Designing a minibinder against a phage small terminase subunit

The target is a phage small terminase subunit from Enterobacterales: MMRVSAIETAQRENNPLRHATAYEQMLVKLAADQRTLKAIFGKELKARKKRELLPFYLPWVSGVLEQGKGAQDDIVMTVMLWRLDVGDIGGAMDIARYAFKYGLTMPGKHRRPPQYMFTEEVALAAMRAHAAGEPVVISQLLDTLALTAAADMPDEVRAKTAQNHRPGVAG

The starting binder is: EEEDDDDDDEEEREEERERDVPLLLRLVSGSDKFSAAEKPAIRYDVLEHDSPIALLLYIIALFSP

Here is the predicted structure of the unmutated complex.
Amino acid sequence: MMRVSAIETAQRENNPLRHATAYEQMLVKLAADQRTLKAIFGKELKARKKRELLPFYLPWVSGVLEQGKGAQDDIVMTVMLWRLDVGDIGGAMDIARYAFKYGLTMPGKHRRPPQYMFTEEVALAAMRAHAAGEPVVISQLLDTLALTAAADMPDEVRAKTAQNHRPGVAG
Amino acid sequence: EEEDDDDDDEEEREEERERDVPLLLRLVSGSDKFSAAEKPAIRYDVLEHDSPIALLLYIIALFSP
């Protein structure tokens, strides 16, 4: 059974945020969870906590991916990274397809392009999976290349990449 | 009132990258998927960290049959 969302629970408990939009209520929950994670020292312990927290966000993320119209959404962008942090590359790709379609940006003060950050984080998640003795699903890595190359690269970068694909052709 | 946590997440991810680059370089060094001539160029590309696409391509090569 899926857990009742923290927003629904807070509204039932007469929360002072009862008049805030659902998105604003989700941001308050996200901020609290980020503070919880900040207090945890150690990558493995943080990942365990993220696995505990992630199911709460599933109804929000599913709703956005199914019915969203591309508004900036720091919840889904944060969840995308957390899914990668816990090894759920497929779940992160579901969000990435939506985010790149609509041009969403990463949350935070100094934002990297989301396509570049996503690609790097997928690569690192694959390395962590290998180190843990878990399978590395090559098709997900190939799908990441296809997704990010189509959305992000300038034409001159694509042309250079294609030329570099055939070294030694002139034999 | 202050926003402390946007810098903290970026710092944590930078720390993770610093740990993970040596792991990648060890995997490349021990792999038979790359020639001895290719390995120094791969090391340079990984250490410069300028292209996430190159990083992902090396990982695909490492783990492909």
């Amino acid at each position: 059974m899926m857990r009742v969302s923290a927003i629904e629970t807070a509204q039932r408990e007469n929360n002072p945020l009862r008049h805030a939009t659902a998105y604003e209520q989700m941001l308050v929950k996200l901020a609290a969870d980020q503070r919880t994670l900040k207090a945890i020292f150690g990558k493995e312990l943080k990942a365990r906590k993220k696995r505990e927290l992630l199911p709460f966000y599933l109804p929000w993320v599913s709703g956005v991916l199914e019915q969203g119209k591309g508004a900036q959404d720091d919840i889904v962008m944060t969840v995308m990274l957390w899914r990668l942090d816990v090894g759920d590359i497929g779940g992160a790709m579901d969000i990435a397809r939506y985010a790149f379609k609509y041009g969403l940006t990463m949350p935070g003060k100094h934002r990297r392009p989301p396509q570049y950050m996503f690609t790097e984080e997928v690569a690192l998640a694959a390395m962590r999976a290998h180190a843990a003795g878990e399978p590395v699903v090559i098709s997900q890595l190939l799908d990441t290349l296809a997704l990010t190359a189509a959305a992000d690269m300038p034409d001159e970068v694509r042309a250079k990449t294609a030329q570099n694909h055939r070294p030694g052709v002139a034999g | 009132e202050e926003e402390d946590d946007d810098d903290d997440d970026e710092e944590e991810r930078e720390e993770e990258r610093e740990r993970d680059v040596p792991l990648l370089l060890r995997l490349v060094s021990g792999s038979d998927k790359f020639s001895a001539a290719e390995k120094p160029a791969i090391r340079y590309d990984v250490l410069e960290h300028d292209s996430p696409i190159a990083l992902l391509l090396y990982i695909i090569a490492l783990f492909s049959p």

Every structure and outcome here comes from computational prediction, and none has been measured.

Q: What happens if the binder's isoleucine 53, in helix 3, is changed to leucine?

A: The change is predicted to be neutral and is not kept. Ile53 rests against target Met153, while leucine only grazes target Thr119 and Leu145. Two salt bridges appear along binder helix 1, without a net benefit.

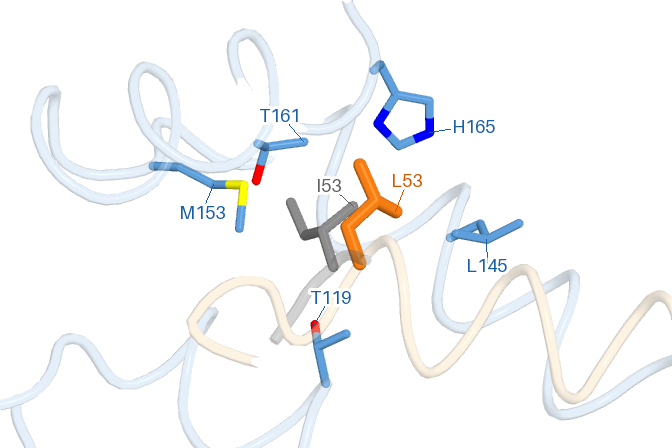
Isoleucine 53 to leucine near target Thr119, Leu145 and Met153, with the old side chain gray, the new one orange and target residues blue. The close-ups each come from a single predicted structure, whose polar contacts are dashed; the text follows the consensus of the predictions, so the two can differ.

Q: And its neighbor, proline 52 to lysine?

A: This ranks far worse and is dropped. Pro52 nestles against target Tyr116, Thr119 and Glu120, a spot that may suit a compact ring better than a long, charged chain. The variant cannot be placed reliably, so this remains an inference.

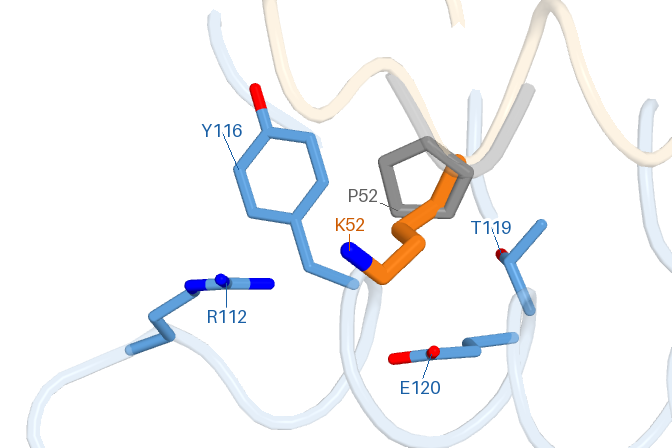
Proline 52 to lysine, with target Tyr116, Thr119 and Glu120.

Q: What about aspartate 5 to glutamate, in helix 1?

A: Predicted affinity is about the same, and the starting design remains the running best. Neither side chain keeps a steady hold on the target.

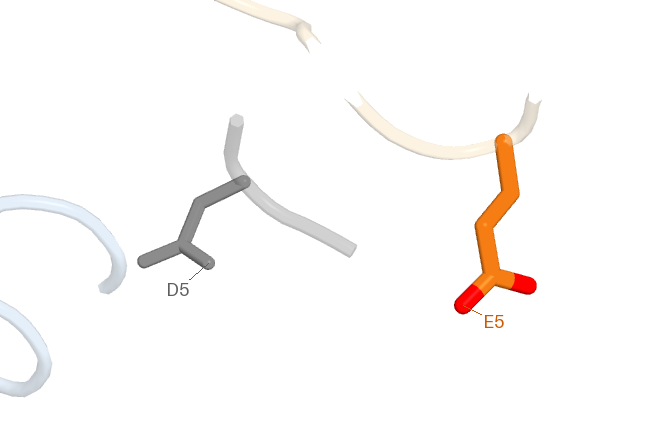
Aspartate 5 to glutamate, with the old binder laid onto the new pose and no target residue close enough to draw.

Q: How do leucine 24 to isoleucine, leucine 27 to glutamine and phenylalanine 63 to arginine fare together?

A: The variant is expected to be a weaker binder and is set aside. In helix 1, position 24 still meets target Met127, and position 27 stays marginal. In helix 3, Arg63 retains the contacts with target His130 and Val136, hydrogen-bonds to that histidine and reaches target Ile138. A charge may suit this largely nonpolar patch poorly, but helix 1 also rearranges its salt bridges, so the cause is not isolated.

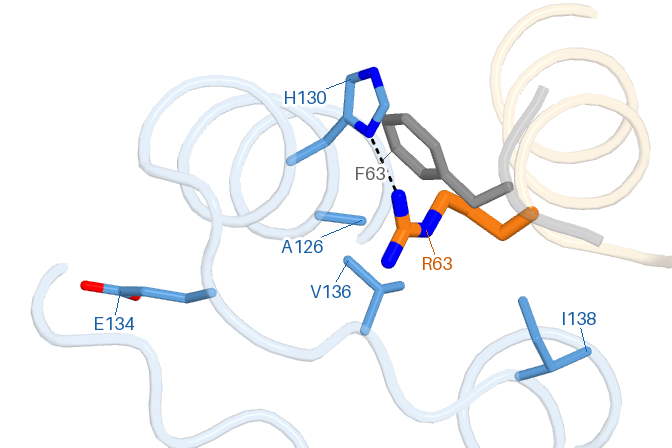
Phenylalanine 63 to arginine, with target His130, Val136 and Ile138.

Q: What follows from isoleucine 60 to lysine, in helix 3?

A: Predicted affinity decreases, so isoleucine stays. Ile60 lies against target Leu141, Leu142 and Leu145, and lysine loses the first of these. Leucines offer a charged group no partner, which probably adds to the cost.

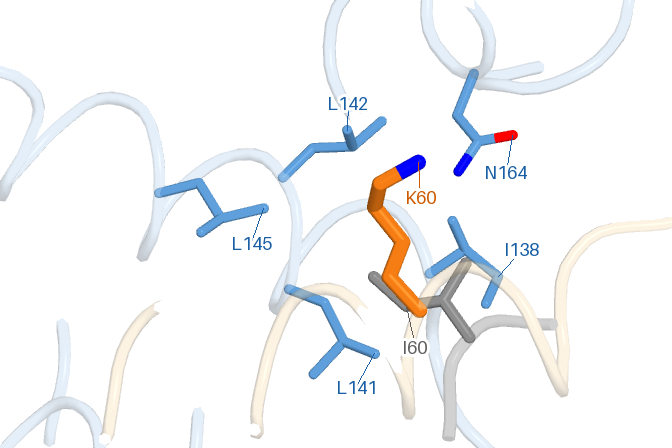
Isoleucine 60 to lysine, with target Leu141, Leu142 and Leu145.

Q: And serine 64 to aspartate, in the loop beyond that helix?

A: It is predicted to be tolerated, but is not carried forward. Either residue merely brushes target Ile138.

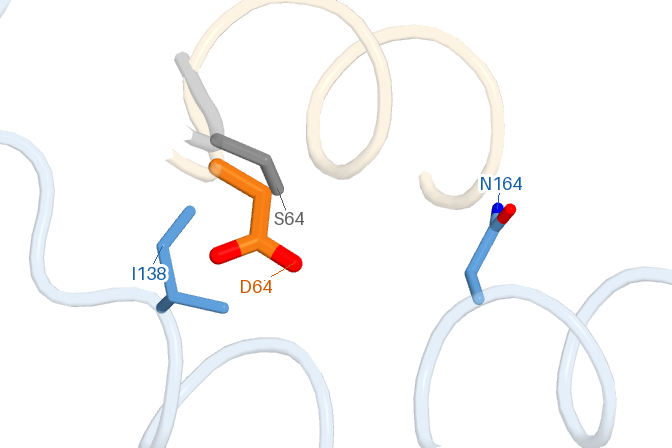
Serine 64 to aspartate, with target Ile138 and Asn164.

Q: Suppose a round combines arginine 17 to tyrosine, isoleucine 60 to tryptophan and phenylalanine 63 to tryptophan?

A: It ranks about the same, and the running best stands. Tyr17 gives up salt bridges to target Glu120 and Glu121, but also ends a close approach to the like-charged target Arg112. Trp60 loses target Leu145, while Trp63 adds target Ala126 and Met127. The binder shifts, and gains may offset losses.

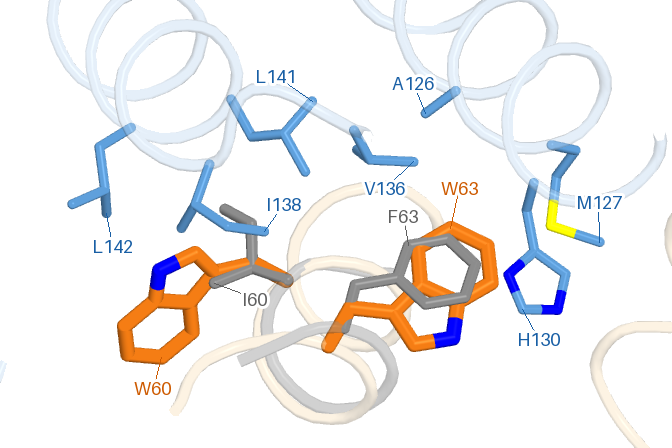
Phenylalanine 63 and isoleucine 60 to tryptophan, with target Met127, His130, Leu141 and Leu142.

Q: What of aspartate 6 to threonine, glutamate 10 to asparagine and histidine 49 to glutamate?

A: The set is predicted to be deleterious and is dropped. In a shifted pose, Thr6 adds a contact with target Pro107, and Asn10 trades packing against target His110 for a hydrogen bond to that proline's backbone. Position 49, in helix 2, hardly engages either way. Losing the histidine contact may matter, but the contacts give no clear explanation.

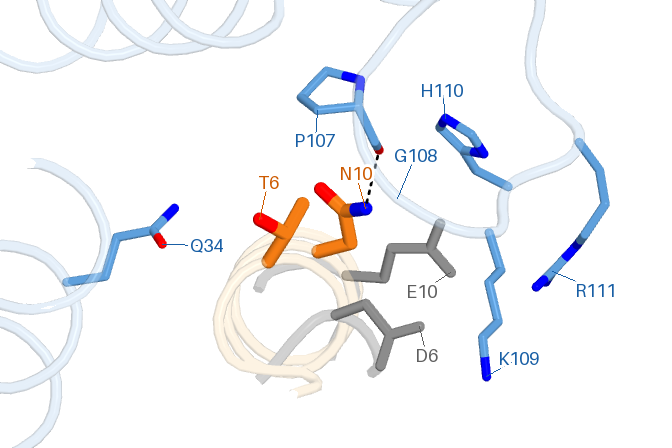
Glutamate 10 to asparagine and aspartate 6 to threonine, with target Pro107, Gly108 and His110.

Q: How does the binder take aspartate 6 to alanine, leucine 24 to lysine and leucine 55 to lysine?

A: It ranks far worse, and none is kept. The original residues touch target Gly108, Met127 and Ala123 respectively, whereas the variant has no dependable placement. Putting charges at two nonpolar contacts is a plausible cause.

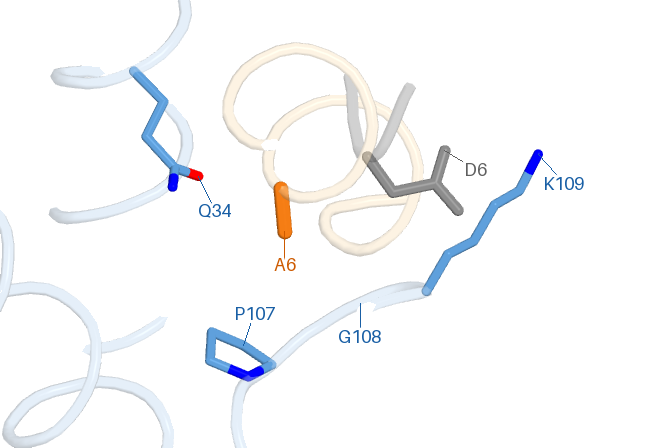
Aspartate 6 to alanine, with target Pro107, Gly108 and Lys109.

Q: What about aspartate 7 to glutamate, leucine 24 to phenylalanine and leucine 56 to tyrosine?

A: Predicted affinity decreases sharply, leaving the running best unchanged. Position 7 still skims target Lys109, and position 24 still meets target Met127. Leu56 sits among target Thr119, Ala123, Leu141, Thr144 and Leu145. Tyrosine keeps these and adds target Val122 and a hydrogen bond to the target backbone. The larger, polar ring may crowd an already filled site, though it is not tested alone.

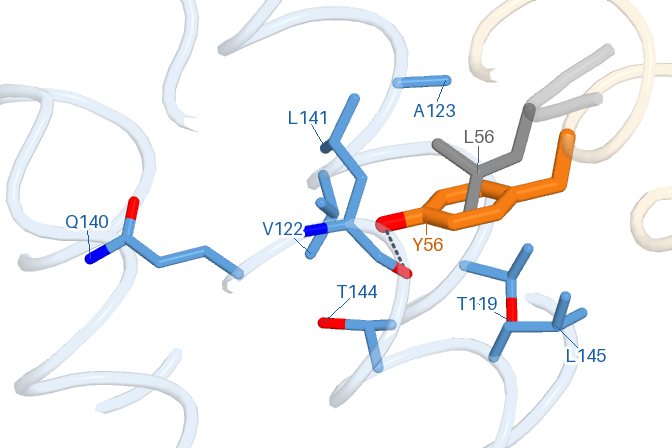
Leucine 56 to tyrosine, with target Val122, Ala123, Leu141 and Leu145.

Q: And arginine 13 to leucine, arginine 17 to histidine and isoleucine 53 to methionine?

A: Together they are predicted to be severely damaging and are discarded. In the running best, Arg13 forms salt bridges with target Asp85 and Glu121, and Arg17 with target Glu120 and Glu121. The variant yields no trustworthy complex, perhaps because this acidic patch loses both partners.

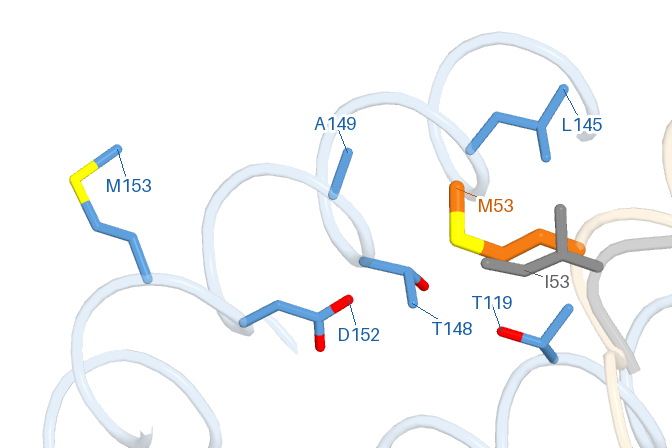
Isoleucine 53 to methionine, with target Leu145, Thr148 and Met153.

Q: What if the changes are arginine 13 to serine, arginine 17 to isoleucine and leucine 57 to glutamine?

A: This is expected to be a much weaker binder and is not kept. Again both arginines are gone and the placement is uncertain. Leu57, which leans on target Leu145, also gives way to a polar residue, and that may contribute.

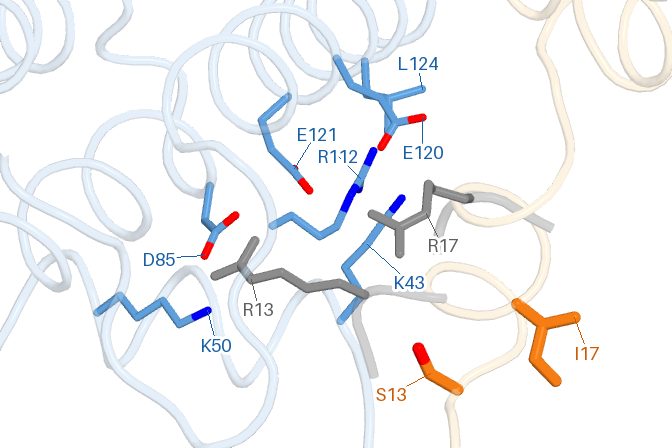
Arginine 13 to serine and arginine 17 to isoleucine, laid onto the earlier pose, with target Asp85, Glu120 and Glu121.

Q: How about arginine 13 to methionine, isoleucine 53 to tyrosine and leucine 57 to valine?

A: The combination is predicted to be neutral, so the starting design stays. Met13 replaces the salt bridges with packing against target Met117 and Glu121. Tyr53 adds target Leu145 and Thr148, while the shorter Val57 nearly loses that leucine. Arg13 thus appears replaceable in this setting, where Arg17 remains.

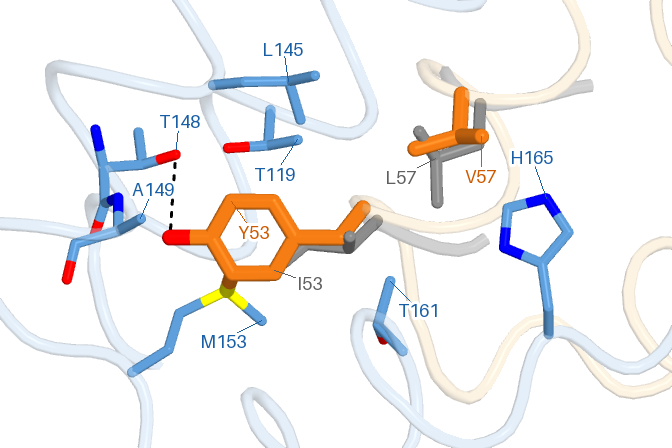
Isoleucine 53 to tyrosine and leucine 57 to valine, with target Leu145, Thr148 and Met153.

Q: What happens with glutamate 16 to asparagine, in helix 1?

A: Predicted affinity increases greatly, and this becomes the running best. Glu16 touches target Lys43 but holds its negative charge near target Glu121. The neutral Asn16 instead hydrogen-bonds to target Asp85 and Glu121, so the gain probably comes from exchanging repulsion for compatible polar contacts. Nearby, binder Glu12 switches its salt bridge from target Lys46 to Lys50.

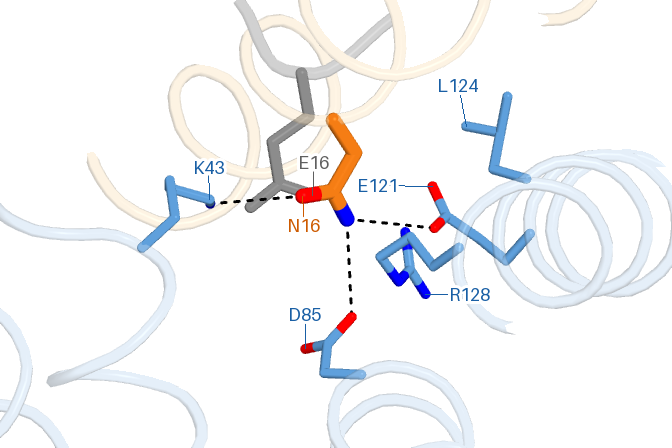
Glutamate 16 to asparagine, with target Lys43, Asp85 and Glu121.

Q: With Asn16 in place, what do aspartate 20 to leucine, leucine 24 to phenylalanine and aspartate 50 to glutamine do?

A: They are predicted to be beneficial, and all three join the running best. Leu20 gives up a salt bridge to target Arg128 but still lies against it and target Leu124, and now reaches target Met127. Phe24 keeps its position's contact with that methionine, and loop position 50 has no lasting contact before or after. Broader nonpolar packing may explain the gain, although no change is isolated. Asn16 loses its hydrogen bond to target Glu121, suggesting that this bond is dispensable.

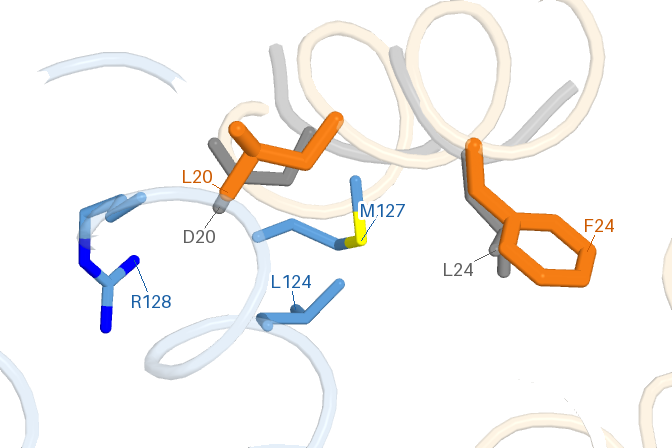
Aspartate 20 to leucine and leucine 24 to phenylalanine, with target Leu124, Met127 and Arg128.

Q: From there, what about leucine 20 to proline, leucine 56 to isoleucine and serine 64 to glutamine?

A: This round ranks far worse and is dropped. The binder shifts, and Pro20 loses target Met127 and Arg128 while meeting target Glu120. Ile56 exchanges target Thr144 for Val122, and Gln64 has no stable contact. Proline lacks a backbone hydrogen-bond donor and may distort helix 1, while isoleucine's branching may fit position 56 less well.

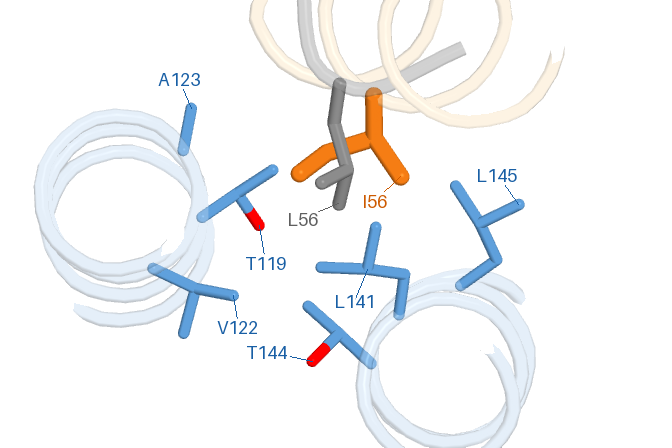
Leucine 56 to isoleucine, with target Val122, Ala123, Thr144 and Leu145.

The best design overall carries glutamate 16 to asparagine, aspartate 20 to leucine, leucine 24 to phenylalanine and aspartate 50 to glutamine. It ranks far better than the start, and its interface is predicted with confidence.

Its sequence is: EEEDDDDDDEEEREENRERLVPLFLRLVSGSDKFSAAEKPAIRYDVLEHQSPIALLLYIIALFSP

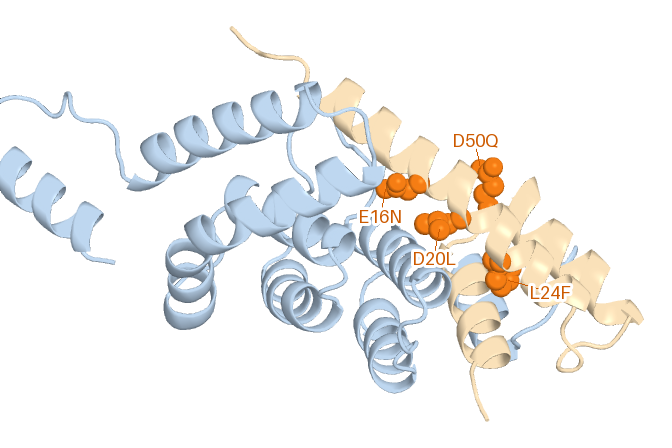
The final complex, with the target pale blue, the binder pale orange and side chains that differ from the start as orange spheres.

For this target, the predictions favor a nonpolar face on binder helix 3, made of Pro52, Ile53, Leu55, Leu56, Leu57, Ile59, Ile60 and Phe63, covering the surface around target Ala123, Leu141 and Leu145. Leu20 and Phe24 extend that face from helix 1 over target Met127. Earlier in helix 1, acidic residues meet target lysines and Arg112, while Arg13 and Arg17 face target Asp85, Glu120 and Glu121. Beside those acids, a neutral amide in place of glutamate at binder position 16 gives the clearest predicted gain.

The predictions disfavor lysine at binder positions 52 and 60. Less certainly, because the changes come in groups, they disfavor removing both Arg13 and Arg17, replacing Leu56, putting proline at 20, or adding positive charge at 24, 55 or 63. They favor keeping the nonpolar face free of charge and position 16 free of an acid.